Client: The target is small ribosomal subunit protein bS6m from Ogataea: MLYELAAIARVANPLAAHVEAKELATTLGKMIIRNNGVVREVIGLGLKPLPKIFKKAGERHFQGSHFVILFDSSSAVQREILRSLKNDPRVIRSFLTKVDDSKNYNAGSSVTRAIKAIKEHGYEKSIPL

The starting minibinder is: DNFDIYREFFKEFLEEAREMLEELKKGGYKDREEIEYEFEFLVDNAKSLMRYGGFDDEEVKEIIKLFDEIAEALEQ

A model of the two together, with the target as the first chain:
């Protein structure tokens, strides 16, 4: 299942606005990989003022660092991720959308095909390191 | 703009791949379909990491070597 998670992270220091967002996105990506999921992309959207004062974990927030993570997981893992974010004081808000994309997961790959694909990406990609 | 966090995902990916290899060496997996299913997750993560992570040739060779070891263990 392909999911889109949008999150708003608190900002303790406006001069370092992305610290908490990066920490959250890192933790989420590791949880996804650890639990038989795939991290497709993480997109930082920047520091933005909120439309009103949001309260979370006894704190008031006027701005937040926004990011989106696209990932594949089971519905059970996705629900655990969302529950974990709802309980995290660094997360002002979180929104999850199931992406209705029939091209999400290729469950039929053989080990031989998988190794060939990695070699093709590693040696035949034109993108420099 | 993307976050510069794909290096942390690479560390997690390597731990998962090494754990799979160690379980294969121990004979811990009994269902080949389950192993191949889990291996597809590692492959897809490696594709994403290579696309966004900016890995050098030596890092790519390390990934390929590890996947070759897993493939050899699967054929035992």

Consultant: All structures and binding effects here are computed, not measured.

Client: What does Glu8Phe do in the binder's first helix?

Consultant: Glu8 rests against target Thr26 and forms a salt bridge with Lys30. The candidate ranks worse, so the starting design remains the parent. Its placement on the target is uncertain, but a bulky, nonpolar ring may suit this polar spot poorly.

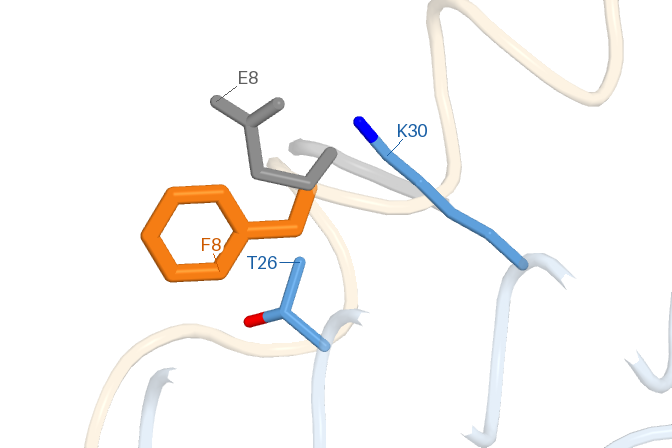
Glu8Phe is overlaid on the earlier pose by target Thr26 and Lys30, with the old side chain gray, the new orange and target residues blue. The close-ups each come from a single predicted structure, whose polar contacts are dashed; the text counts only contacts that most of the models share.

Client: And Asp1Ser/Glu16Leu?

Consultant: Asp1 makes a backbone hydrogen bond with target Gly44, while Glu16 lies against Ile33 and Arg34. The pair scores above the parent and replaces it. The pose shifts: Ser1 has no lasting contact, Leu16 keeps the same neighbors, and binder Glu19 pairs with target Arg34. Leucine plausibly suits the nonpolar Ile33, though neither substitution can be credited alone.

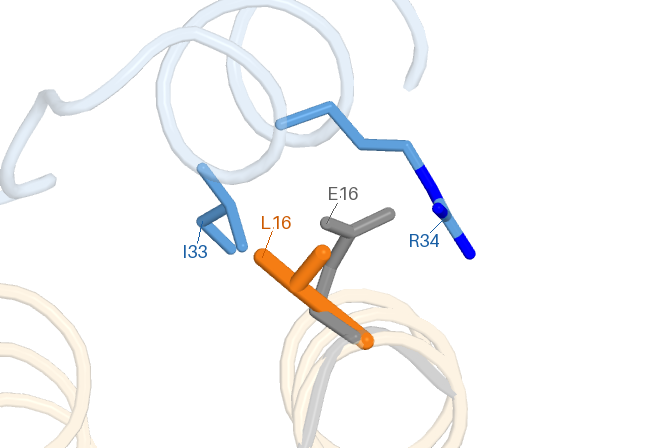
Glu16Leu appears with target Ile33 and Arg34, the old binder overlaid on the new pose.

Client: What about Ala71Gln, in the third helix?

Consultant: Ala71 has no consistent target contact in this parent. The ranking hardly moves, and alanine stays. Gln71 hydrogen-bonds to target Thr112, perhaps only repaying the cost of taking its amide away from water.

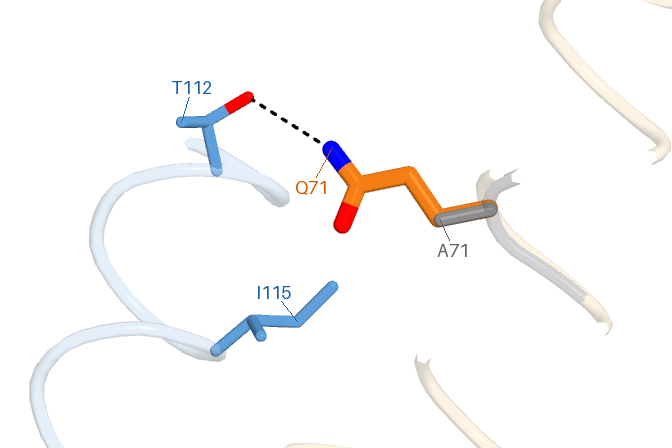
Ala71Gln is drawn with target Thr112 and Ile115, the old binder superimposed on the new pose.

Client: How does Glu40Met/Asp68Asn fare?

Consultant: Glu40, in the second helix, grazes target Val111, and Asp68, in the third, holds no regular contact. This candidate is inferior by the score and is dropped. Met40 reaches target Ala107 and Ser110, and Asn68 meets Ile118. These added contacts do not explain the decline, which cannot be assigned to either substitution.

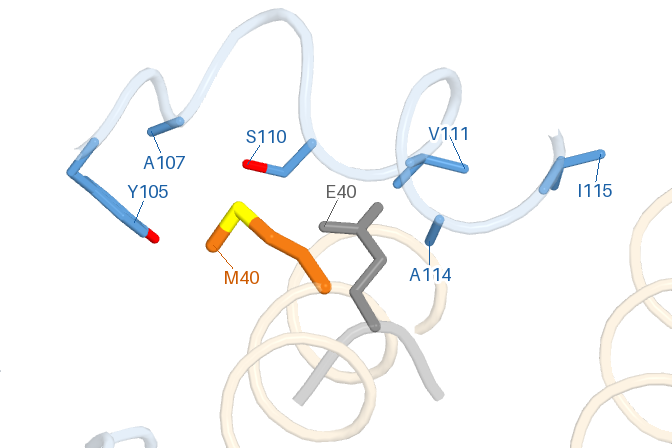
Glu40Met is shown among target Ala107, Ser110 and Val111.

Client: What happens with Glu19Trp?

Consultant: Glu19, in the first helix, forms a salt bridge with target Arg34. The substitution is predicted to be tolerated, without displacing the parent. Trp19 finds no stable partner, so the bridge seems dispensable, perhaps because other binder acids lie near that arginine.

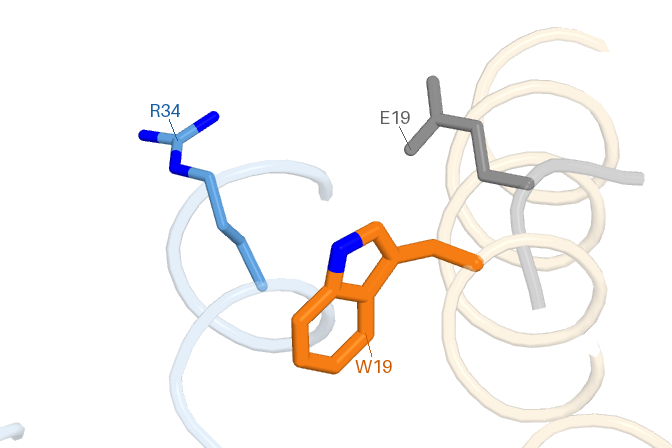
Glu19Trp is shown beside target Arg34.

Client: And Phe41Ser, in the second helix?

Consultant: Phe41 leans on Asn36 in a target loop. The candidate ranks better and becomes the parent. Ser41 stays against Asn36 and hydrogen-bonds to its backbone. The pose shifts, bringing binder Phe39 to target Val111, Glu40 into a hydrogen bond with Ser109, and Asp68 into a salt bridge with Lys119. A small polar side chain probably lets the helix settle more favorably.

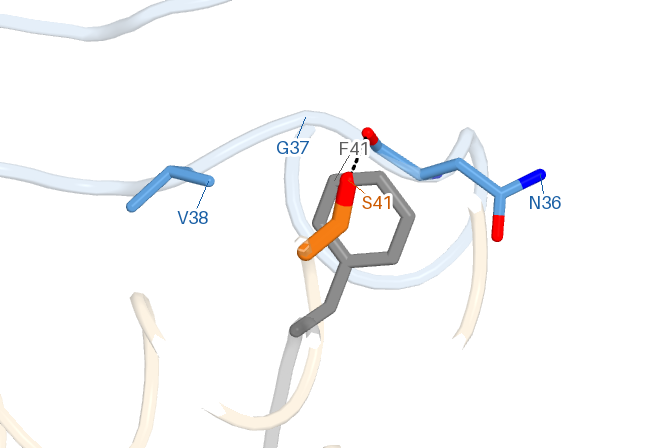
Phe41Ser appears with target Asn36, Gly37 and Val38.

Client: What does Glu8Asp do?

Consultant: Glu8 still touches target Thr26 and pairs with Lys30. The candidate scores level with the parent, which is retained. The shorter Asp8 keeps Thr26 but loses the salt bridge. That suggests phenylalanine's trouble here was its bulk or nonpolar character, more than the missing bridge.

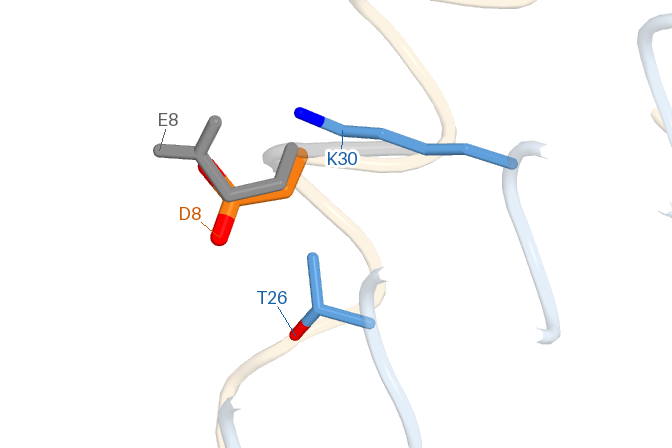
Glu8Asp is drawn with target Thr26 and Lys30.

Client: How about Tyr52Phe?

Consultant: Tyr52, in the second helix, lies against Glu41 on a target strand. The score is essentially unchanged, so tyrosine stays. Phe52 makes the same contact, implying that the hydroxyl contributes little.

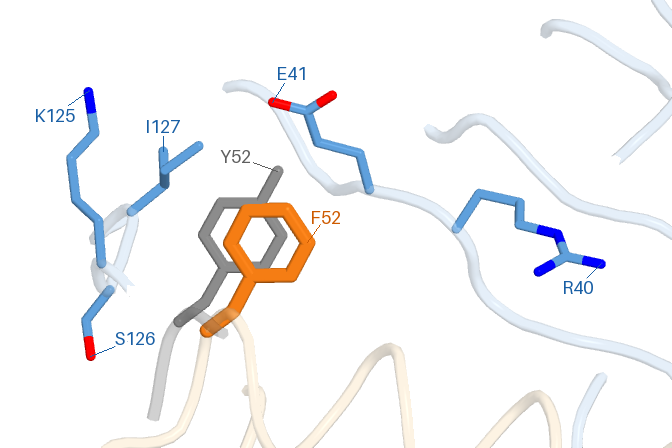
Tyr52Phe is shown near target Arg40 and Glu41.

Client: And Asp57Gln?

Consultant: Asp57, in the third helix, does not engage the target. The candidate ranks about the same and is set aside. Gln57 also stays clear, so charge here probably matters little.

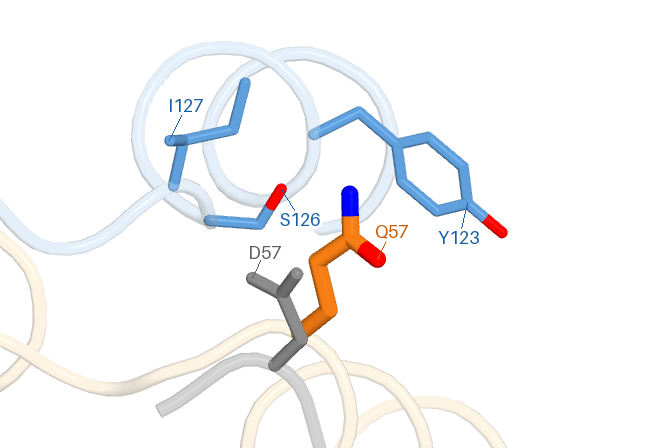
Asp57Gln appears with target Tyr123, Ser126 and Ile127.

Client: What comes of Glu38Arg?

Consultant: Glu38, in the second helix, touches target Asn36. The candidate is superior by the score and takes over as parent. Arg38 also touches Asn36, and binder Met50 gains contact with target Ile118. No new salt bridge appears; reversing a charge on this acid-rich helix might ease internal repulsion, but the contacts leave the cause unclear.

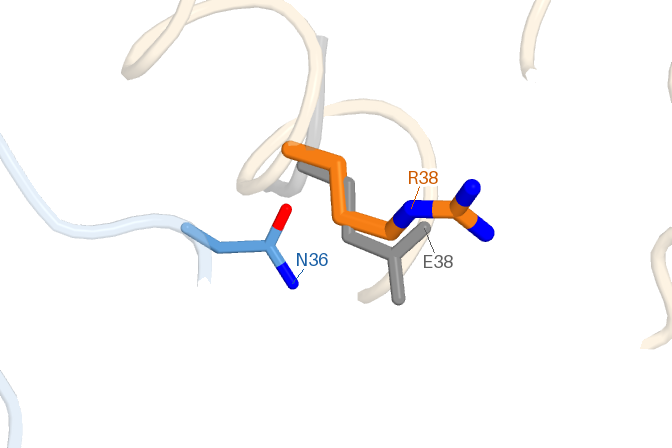
Glu38Arg is drawn next to target Asn36.

Client: What about Phe3Leu, near the amino terminus?

Consultant: Phe3 contacts the target's Ala21, Lys22, Ala25, Val42, Gly44 and Phe67, and its backbone hydrogen-bonds to Lys22. The substitution is predicted to be advantageous and is carried forward. Leu3 itself keeps no steady contact. Instead, binder Ser1 bonds to target Lys22 through its backbone, Tyr6 settles against Val42, and Phe9 reaches Ala25. Removing the ring may let the rest of the first helix sit better.

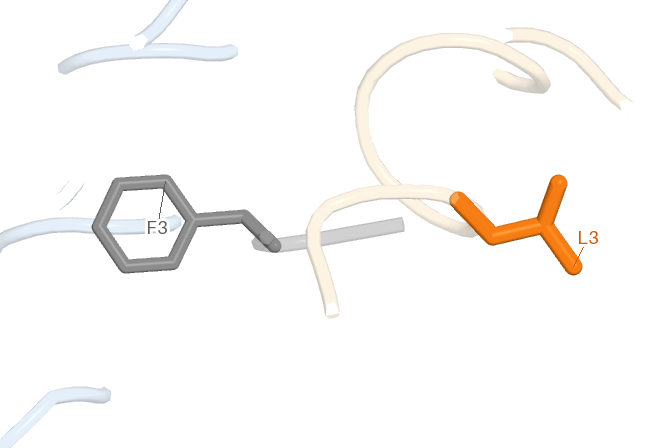
Phe3Leu is shown with the old binder overlaid on the new pose and no target residue close enough to draw.

Client: And Asp44Phe?

Consultant: Asp44, in the second helix, rests on target Val38. The candidate scores on a par with the parent and is not adopted. Phe44 keeps Val38 and adds Tyr105, so extra aromatic contact here apparently brings no net benefit.

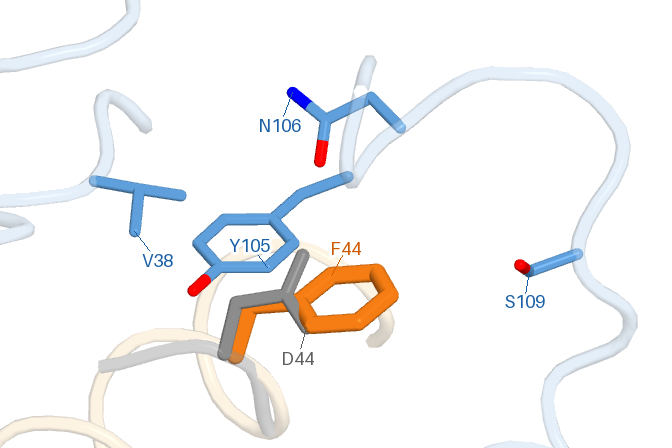
Asp44Phe appears with target Val38 and Tyr105.

Client: How does Glu40Ala do?

Consultant: Glu40 now sits against target Ser109 and hydrogen-bonds to its backbone. The ranking holds steady, as does the parent. Ala40 loses touch with the target, suggesting that this loop contact is optional.

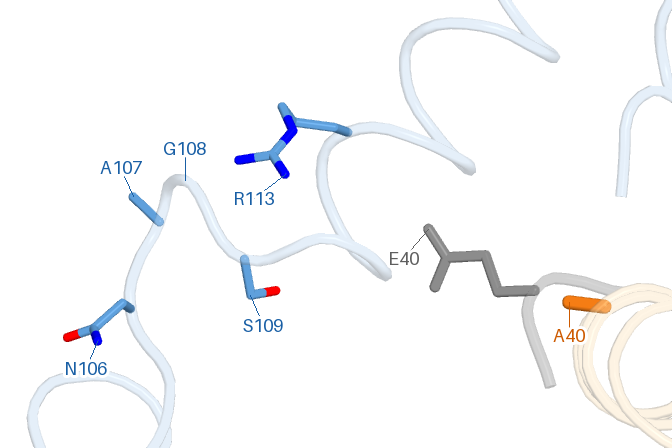
Glu40Ala is drawn near target Gly108, Ser109 and Arg113.

Client: What about Leu16Ile?

Consultant: Leu16 lies against target Ile33 and Arg34. The swap is predicted to be neutral, and leucine remains. Ile16 keeps both neighbors, so either aliphatic shape seems to serve.

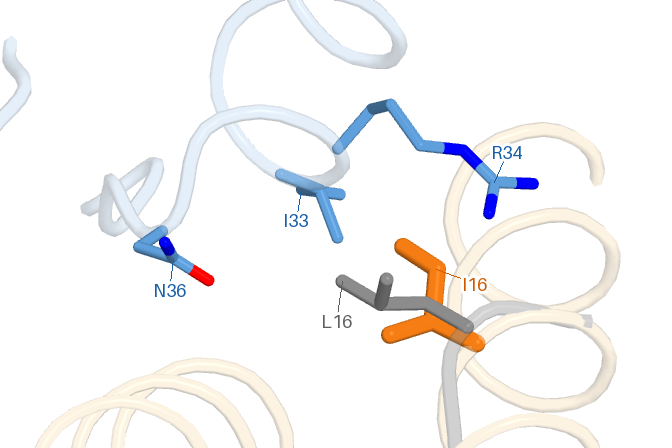
Leu16Ile is shown with target Ile33, Arg34 and Asn36.

Client: And Ser48Arg?

Consultant: Ser48, in the second helix, hydrogen-bonds to the backbone of target Val39 and touches Arg40. The candidate scores far below the parent and is discarded. Arg48 loses that bond and puts its positive charge close to target Arg40. Repulsion, added bulk and the missing bond probably combine against it.

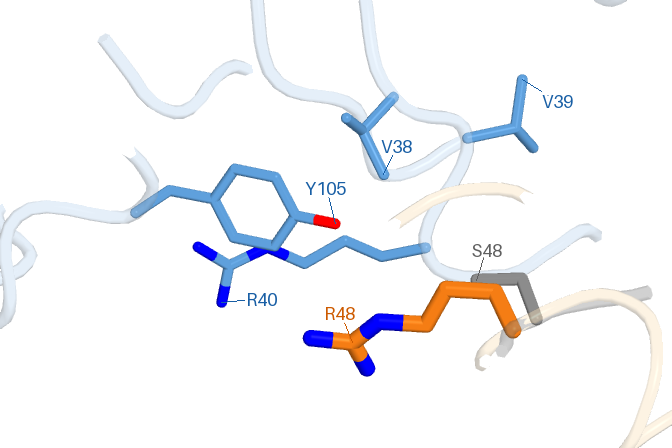
Ser48Arg appears with target Val38, Val39 and Arg40.

Client: What does Glu15Asp change?

Consultant: Glu15, in the first helix, makes a salt bridge with target Arg34. The candidate ranks no differently, so glutamate stays. Asp15 only brushes Arg34, but binder Glu12 and Glu19 also pair with that arginine and may compensate.

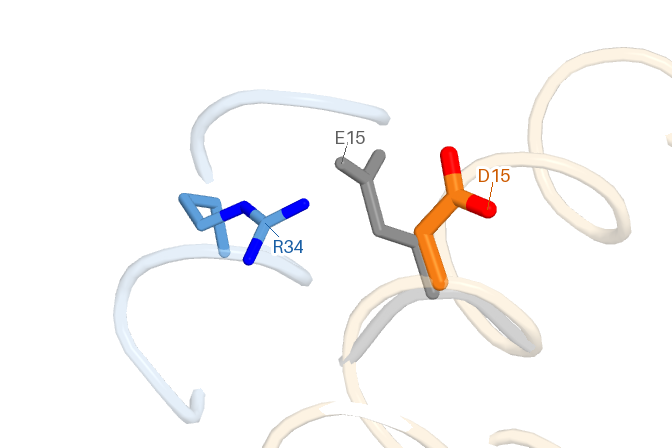
Glu15Asp is drawn beside target Arg34.

Client: And Glu40Leu?

Consultant: Glu40 has its contact and hydrogen bond with target Ser109. Leucine is predicted to be tolerated, with no gain, and the parent stands. Leu40 trades the bond for contact with target Ala114 while staying against Ser109. With alanine also neutral, this position looks permissive.

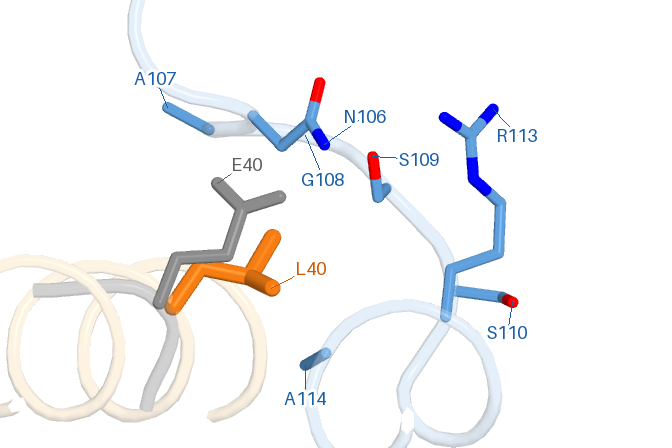
Glu40Leu is shown among target Ser109, Arg113 and Ala114.

Client: Which design is best overall?

Consultant: The one carrying Asp1Ser/Phe3Leu/Glu16Leu/Glu38Arg/Phe41Ser ranks far better than the start and has a confidently predicted interface. Its sequence is: SNLDIYREFFKEFLELAREMLEELKKGGYKDREEIEYRFESLVDNAKSLMRYGGFDDEEVKEIIKLFDEIAEALEQ

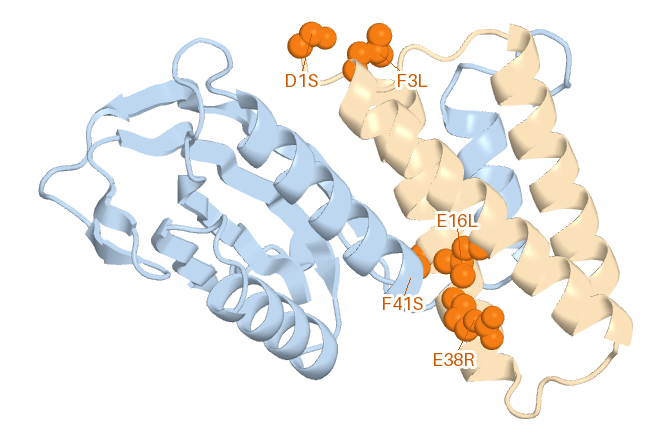
The final complex shows the target in pale blue, the binder in pale orange and side chains differing from the start as orange spheres.

Client: What does this target want from a binder?

Consultant: The predictions favor two nonpolar patches with hydrogen bonds between them. Binder Ile5, Phe9 and Leu16 cover the target helix around Ala25, Gly29 and Ile33. Binder Phe39, Val43, Ile64, Phe67, Ala71 and Leu74 cover target Val111, Ala114, Ile115 and Ile118. Most were never substituted, so their importance is inferred from contacts.

In between, binder Asn2, Tyr6, Ser41, Asn45 and Ser48 hydrogen-bond to the target's backbone from Asn36 to Val42. Small polar side chains look best suited to binder positions 41 and 48, with leucine favored over phenylalanine at 3 and arginine over glutamate at 38. Binder acids complement target Lys22, Lys30, Arg34 and Lys119, although the bridges from Glu8, Glu15 and Glu19 each appear expendable.

The predictions argue against aromatic bulk at binder positions 3, 8 and 41, and most strongly against a large positive side chain at 48, facing target Arg40.